# Antibody variants against a Streptomyces ABM domain-containing protein

Target, an ABM domain-containing protein from Streptomyces (residues unprefixed): MPLPETNDAGRGSVMFVNRFTLSGSAEDFEAAFAGTAEFLCRRPGFRWHTLLVPAETGHRAAGTRPQYVNVAVWDDEASFRAALAHPNFPAHAAALRALSTSEPALYRHRQVRVAPDVPAPSGPGGWSV

Starting antibody Fv (heavy chain H:, light chain L:, each numbered sequentially): VH: QVQLQESGPGLVKPSETLSLTCTVSGFLSIFDSYHWVRQAPGKGLEWLGVIYVSGSTVYNTPFTSRLTISVDTSKNQFSLKLSSVTAADTAVYYCARLDYSYFDHWGQGTLVTVSS VL: EIVLTQSPDFQSVTPKEKVTITCRASQSVEKIFHWYQQKPDQSPKLLIKHATTLESGIPSRFSGSGSGTDFTLTINSLEAEDAATYYCQQSKSQLPTFGQGTKLEIK

Predicted complex (target, then binder):
Amino acid sequence: MPLPETNDAGRGSVMFVNRFTLSGSAEDFEAAFAGTAEFLCRRPGFRWHTLLVPAETGHRAAGTRPQYVNVAVWDDEASFRAALAHPNFPAHAAALRALSTSEPALYRHRQVRVAPDVPAPSGPGGWSV
Amino acid sequence: QVQLQESGPGLVKPSETLSLTCTVSGFLSIFDSYHWVRQAPGKGLEWLGVIYVSGSTVYNTPFTSRLTISVDTSKNQFSLKLSSVTAADTAVYYCARLDYSYFDHWGQGTLVTVSS
Amino acid sequence: EIVLTQSPDFQSVTPKEKVTITCRASQSVEKIFHWYQQKPDQSPKLLIKHATTLESGIPSRFSGSGSGTDFTLTINSLEAEDAATYYCQQSKSQLPTFGQGTKLEIK
Repeated sequence: MPLPETNDAGRGSVMFVNRFTLSGSAEDFEAAFAGTAEFLCRRPGFRWHTLLVPAETGHRAAGTRPQYVNVAVWDDEASFRAALAHPNFPAHAAALRALSTSEPALYRHRQVRVAPDVPAPSGPGGWSV
Repeated sequence: QVQLQESGPGLVKPSETLSLTCTVSGFLSIFDSYHWVRQAPGKGLEWLGVIYVSGSTVYNTPFTSRLTISVDTSKNQFSLKLSSVTAADTAVYYCARLDYSYFDHWGQGTLVTVSS
Repeated sequence: EIVLTQSPDFQSVTPKEKVTITCRASQSVEKIFHWYQQKPDQSPKLLIKHATTLESGIPSRFSGSGSGTDFTLTINSLEAEDAATYYCQQSKSQLPTFGQGTKLEIK
């Protein structure tokens, strides 16, 4: 069977995924990351991001360093690269590198699904979220 | 420290394909990109193209029909192929790393002469 | 394509003089603009990034200024080892471009 076609919502956009292993405190890391995120969210072509931690208490064995994952979506790779080229970005990157090591990767969307419209509260049919 | 080194034949005949390899020592980051820049004797720097760690490429407009840049991540190598060369393609060829927006590391360069 | 035009093409100077090199962009590059030094038979070396920030290890006699379309590299009290060709470079566009170069000769 052929692979499903990429839908238009995912065409051209890229997803940046970066996994951090902290060497400093989680509190300091989240503060530095918030500053970086505030800078990046104002760059042309930024769509959205989320900073994630494991949902399960104890999922990581005792003695492991905290792990964070950032997921960010950009209009295209060119927009992502332009954000990296901004004169103020290196200082943000350095702040995070002082507190963590990371495994960054860039992905293209293959499939994008969005839940059908959510019904209006107490209404008959649903609409988009 | 990142180090870059170009290698390949120094003499290429007209109409043939110029092939060069850039060997990169050190860690490859998605934040970096690898570029080819050339300099004809006595002339300035001319940007040819880039390959990102993603495998995406961008070529300078005059070269889009003749230039191919590729990567072999198992060998930490980036390659340039320029087809249908003429004497105008005689130059020192550099590979260089772009750190965000500026070229912070350059290879030593290799002279390629296009001559009958 | 963003064209960078340097001035002058060539300048002969004596040590201890102040030297000014300009670079004009055909459209705004903001501060995504950098300067390089290239000595004979050597690869280019980054001098100044983002128009004004000296690269680590570069002597303080070098400075840069400008934003947008007009940029200046200044060498205060030129030293003999500063004999080189200087290039400006932009990465505001997806196609990095270089100026044509300014060759400085000492003495």

All structures and binding effects here are computed predictions, not experimental findings.

## CDR-H1 and CDR-L3

Imagine a variant that differs from the starting design only by H:F31M. How would its affinity compare?

Prediction: Its modelled affinity is higher, and the mutation is carried forward. In CDR-H1, phenylalanine rests against target F16, L84 and P104, and methionine keeps the same partners. Its flexible chain may fit this hydrophobic patch more comfortably than a rigid ring.

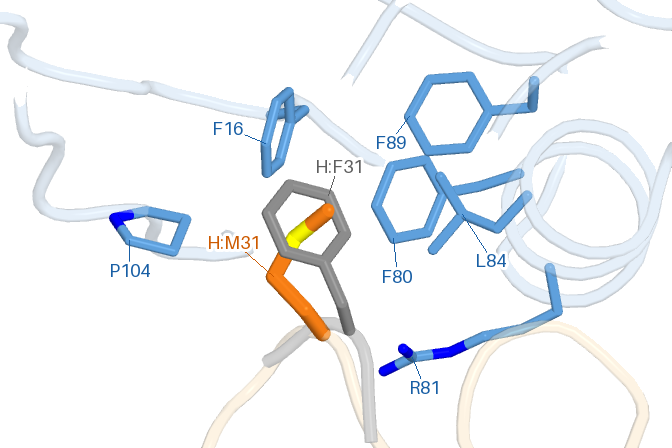
H:F31M, with the old side chain in gray, the new one in orange and target residues, including F16, L84 and P104, in blue. Throughout, dashed lines are the polar contacts of just the one model drawn; the text follows the consensus of the predictions, so the two can differ.

Does the H:M31H variant bind less well than the best design so far?

Prediction: Yes, it is expected to bind far less well. Methionine lies against F16, L84 and P104, whereas with histidine the antibody cannot be placed reliably. A polar ring is probably costly to bury among these nonpolar residues.

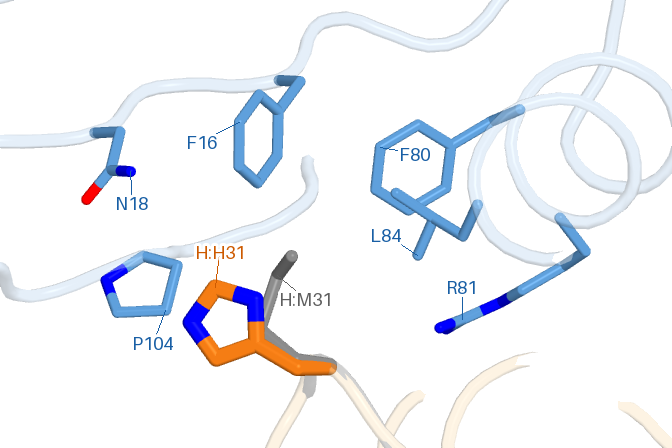
H:M31H laid onto the earlier design's pose, near target F16, L84 and P104.

How does H:I30G alter the interaction with the target?

Prediction: The computed interaction is greatly diminished. This CDR-H1 isoleucine covers P104, A105 and L106 on a target strand, and makes a backbone hydrogen bond to R81. The glycine variant has no dependable binding arrangement. Removing the side chain probably sacrifices the packing and may also loosen the loop.

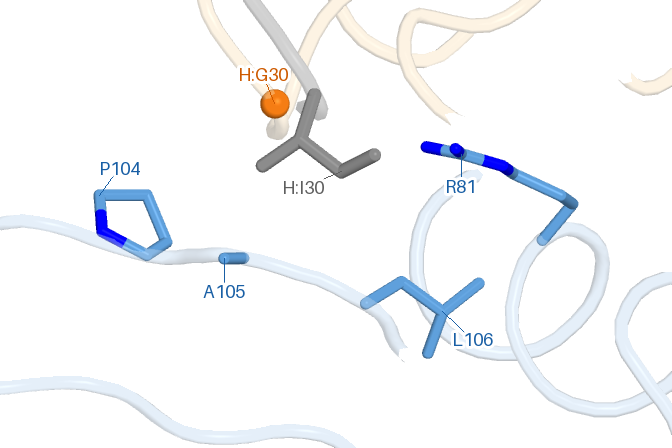
H:I30G beside target R81, P104, A105 and L106.

Suppose the best design so far changes only by L:Q94E. How would its affinity compare?

Prediction: Its modelled affinity is much lower. The CDR-L3 glutamine only grazes A78, yet glutamate leaves the antibody's placement uncertain. So light a contact does not explain the loss, although a new negative charge near the acidic target residue E77 could be unfavorable.

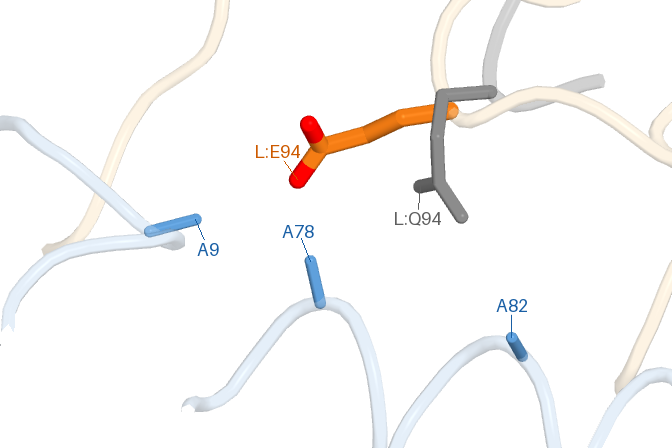
L:Q94E with target A9, A78 and A82.

Does the H:I30V variant bind less well than the best design so far?

Prediction: No, it is expected to bind better, and it is kept alongside H:F31M. Valine preserves the backbone hydrogen bond to R81 and the contacts with P104, A105 and L106. Elsewhere, H:M31 gains contact with F89 and H:Y100 with A93, while H:Y52 loses contact with E77. The smaller branched side chain may let the neighboring residues settle more snugly.

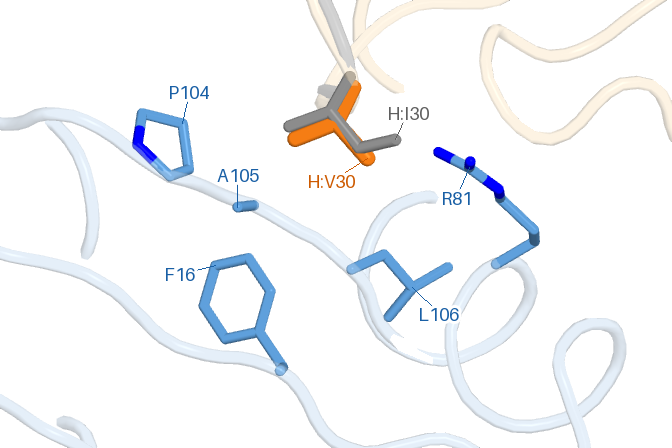
H:I30V with target F16, R81, P104, A105 and L106.

## CDR-H3 and the surface around target P87 and F89

How does L:I32L alter the interaction?

Prediction: The computed interaction is diminished, so isoleucine stays. Both side chains touch P87 from CDR-L1, but with leucine, H:S101 loses its contact with A85. Since the two are equal in size, the different branching may shift how the adjacent loops sit.

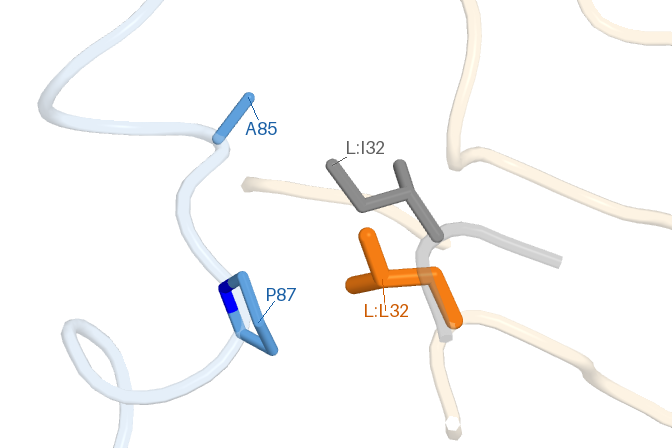
L:I32L beside target A85 and P87.

Imagine a variant that differs from the best design so far only by H:Y100F. How would its affinity compare?

Prediction: Its modelled affinity is roughly unchanged, and tyrosine is retained. Either ring reaches from CDR-H3 to F89, P90 and A93 on a target helix, and in the variant L:H50 also meets P90. The tyrosine hydroxyl appears to contribute little.

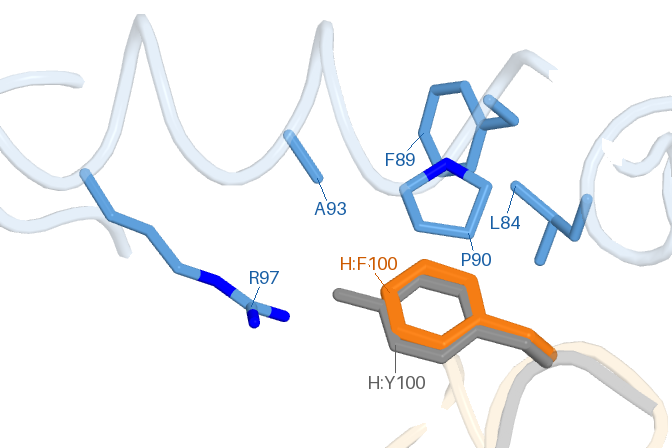
H:Y100F with target F89, P90, A93 and R97.

Does the H:Y100I variant bind less well than the best design so far?

Prediction: Yes, its expected binding is far weaker. Tyrosine spans F89, P90 and A93, while isoleucine yields no convincing model of the complex. Hydrophobicity alone seems insufficient here, perhaps because a short, branched side chain lacks the reach and flat face of a ring.

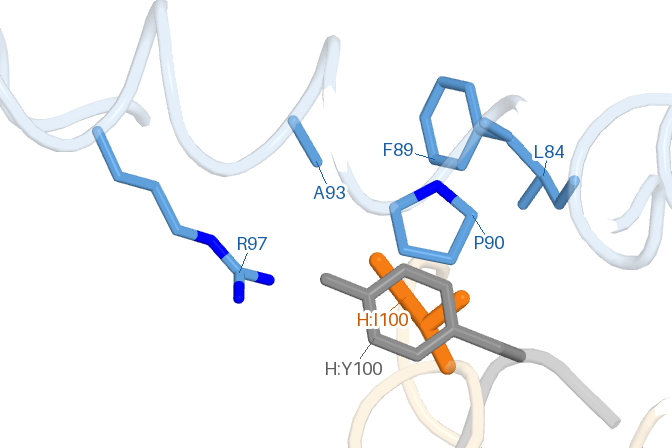
H:Y100I near target F89, P90 and A93.

What does H:M31L do to the interaction?

Prediction: The computed interaction is diminished, and methionine stays. Methionine touches F16, L84, F89 and P104, but leucine holds only F16 and P104. Although similarly nonpolar, leucine is shorter and branched, which may keep it from reaching across the whole patch.

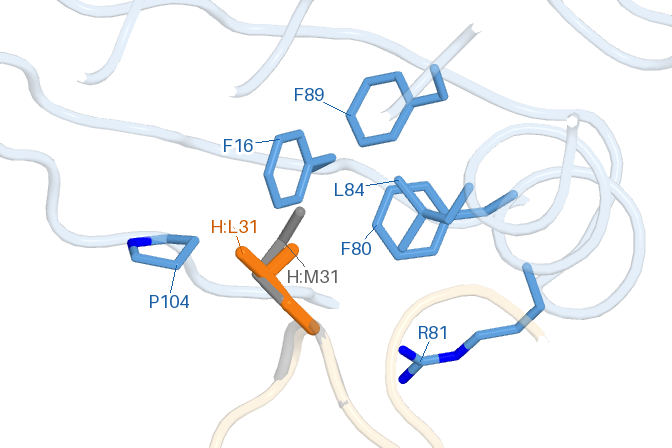
H:M31L among target F16, L84, F89 and P104.

If H:D99E is the only change to the best design so far, how does affinity compare?

Prediction: Modelled affinity is higher, and the mutation joins H:F31M and H:I30V. Neither aspartate nor glutamate makes a lasting contact with the target from this CDR-H3 position, so the contacts do not explain the gain. Glutamate carries the same charge on a longer side chain and might act through loop shape or longer-range electrostatics.

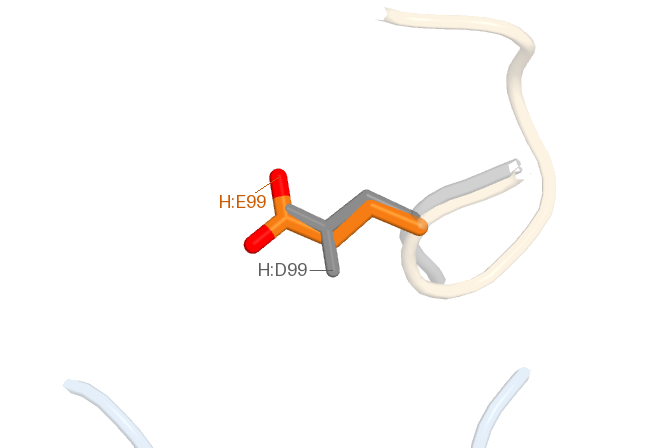
H:D99E, with no target residue close enough to be drawn.

Does the L:I32F variant bind less well than the best design so far?

Prediction: Yes, it is expected to bind less well. Phenylalanine keeps isoleucine's contact with P87 and adds one with target H86, so touching more of the target is not necessarily an advantage. Together with the leucine variant, this suggests that isoleucine's compact shape, branched next to the backbone, suits the position.

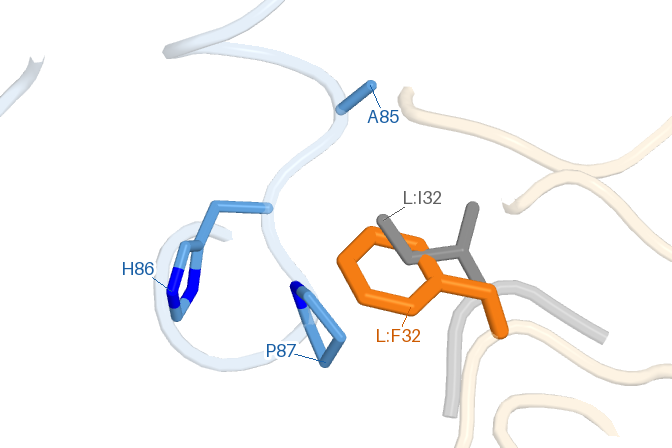
L:I32F beside target A85, H86 and P87.

## The target's strand and helices

How does H:V30W alter the interaction?

Prediction: The computed interaction is diminished, and valine stays. Tryptophan retains the backbone hydrogen bond to R81 and still lies on P104, A105 and L106, so no lost contact accounts for the result. Considering glycine, isoleucine and valine as well, the site seems to need a side chain but to fit a small one best.

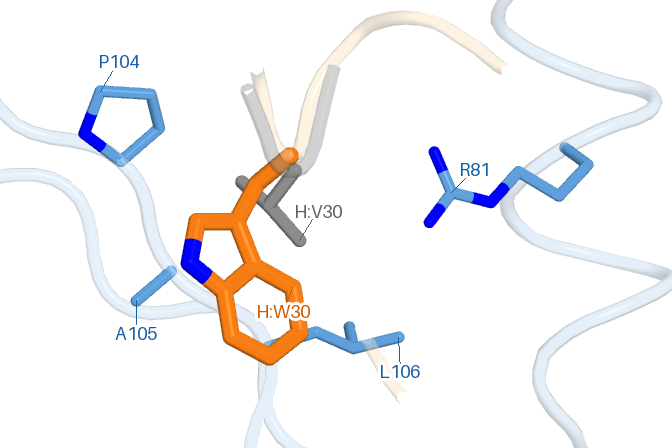
H:V30W with target R81, P104, A105 and L106.

Imagine the best design so far altered only by H:Y100D. How would its affinity compare?

Prediction: Its modelled affinity is much lower. Tyrosine sits against F89, P90 and A93, but with aspartate no reliable bound structure emerges. A small, charged side chain is probably a poor substitute for a ring on this nonpolar surface.

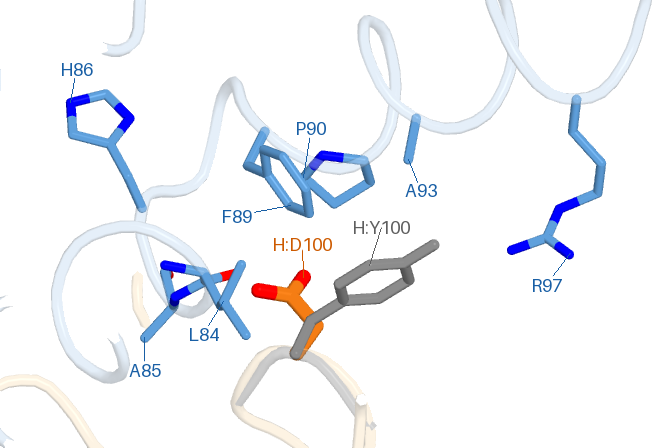
H:Y100D laid onto the earlier design's pose, near target F89, P90, A93 and R97.

Does the H:Y52W variant bind less well than the best design so far?

Prediction: Yes, its expected binding is weaker. Both aromatic side chains lean on R81 from CDR-H2, so the contacts leave the difference unexplained. Rings often pair well with arginine, but the larger indole may be harder to accommodate here.

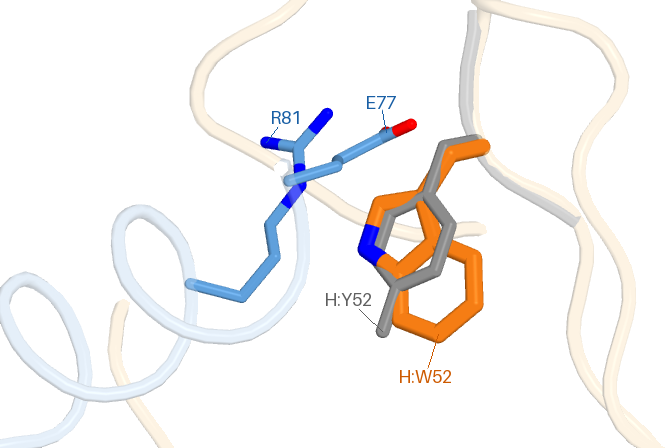
H:Y52W beside target E77 and R81.

What does L:Q94Y do to the interaction?

Prediction: The computed interaction is diminished, and glutamine stays. Glutamine brushes A78, whereas tyrosine finds no consistent partner on the target. Taken with the larger loss for glutamate, this suggests that a neutral polar side chain of moderate size suits this edge of the interface.

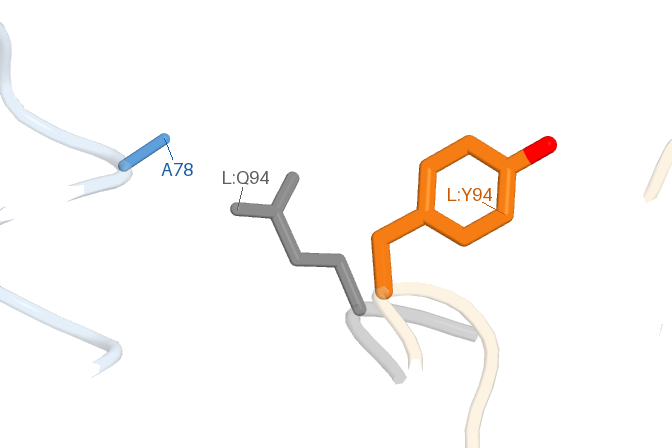
L:Q94Y near target A78.

Now that the best design so far includes H:E99, how would a variant differing only by H:Y100F compare in affinity?

Prediction: Its modelled affinity is again comparable, and tyrosine is retained. Phenylalanine keeps the contacts with F89, P90 and A93, and H:E99 gains a salt bridge to R97. That charge pair brings no clear net benefit, perhaps because its attraction is offset by the cost of shedding water.

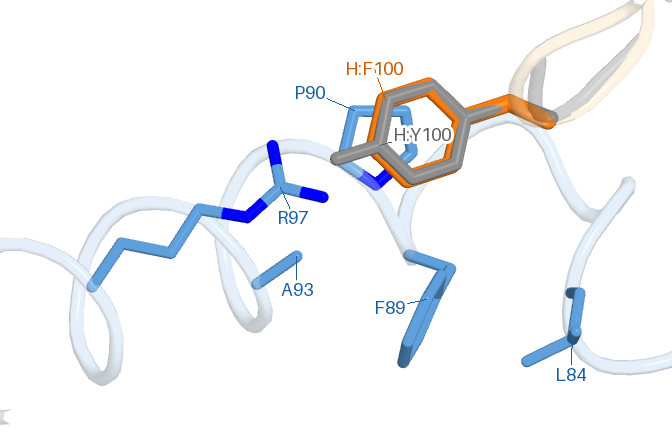
H:Y100F with target L84, F89, P90, A93 and R97.

## The whole interface

The best design overall carries H:I30V, H:F31M and H:D99E. It is predicted to bind far better than the starting design, and its interface is modelled with confidence.

Its sequence: VH: QVQLQESGPGLVKPSETLSLTCTVSGFLSVMDSYHWVRQAPGKGLEWLGVIYVSGSTVYNTPFTSRLTISVDTSKNQFSLKLSSVTAADTAVYYCARLEYSYFDHWGQGTLVTVSS VL: EIVLTQSPDFQSVTPKEKVTITCRASQSVEKIFHWYQQKPDQSPKLLIKHATTLESGIPSRFSGSGSGTDFTLTINSLEAEDAATYYCQQSKSQLPTFGQGTKLEIK

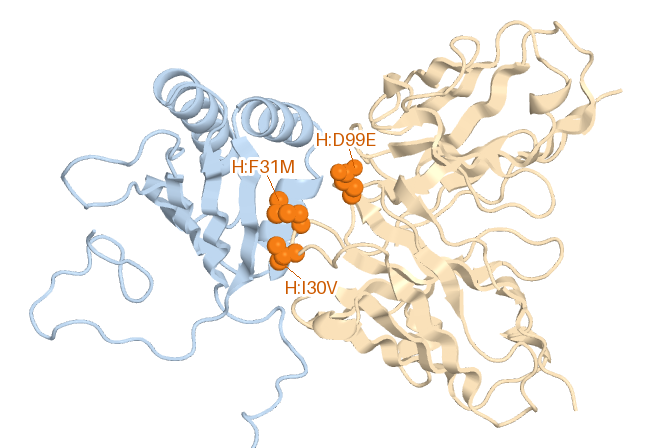
The final complex, with the target in pale blue, the binder in pale orange and the side chains that differ from the start as orange spheres.

What does this target want from a binder?

The predictions favor closely fitted nonpolar side chains at three heavy-chain positions. H:30 does best with a small, branched valine against P104, A105 and L106, alongside its backbone hydrogen bond to R81. H:31 does best with a flexible methionine reaching F16, L84, F89 and P104. H:100 needs an aromatic ring over F89, P90 and A93, with tyrosine and phenylalanine serving about equally.

Around this core, the predictions favor tyrosine at H:52 against R81, isoleucine at L:32 against P87, glutamine at L:94, and glutamate at H:99, although the last has no steady target partner in the final design. That design also has a hydrogen bond from H:S54 to E77, and contacts from H:S56 to A9, H:S101 to A85, L:K31 to P87, and L:H50 to P87 and P90. No variant tests those positions.

The largest predicted losses, and so the changes most worth avoiding, come from removing the side chain at H:30, placing histidine at H:31, replacing the H:100 ring with isoleucine or aspartate, and putting glutamate at L:94. Smaller but clear predicted losses follow from bulkier aromatics at H:30, H:52, L:32 and L:94, and from leucine at H:31 or L:32.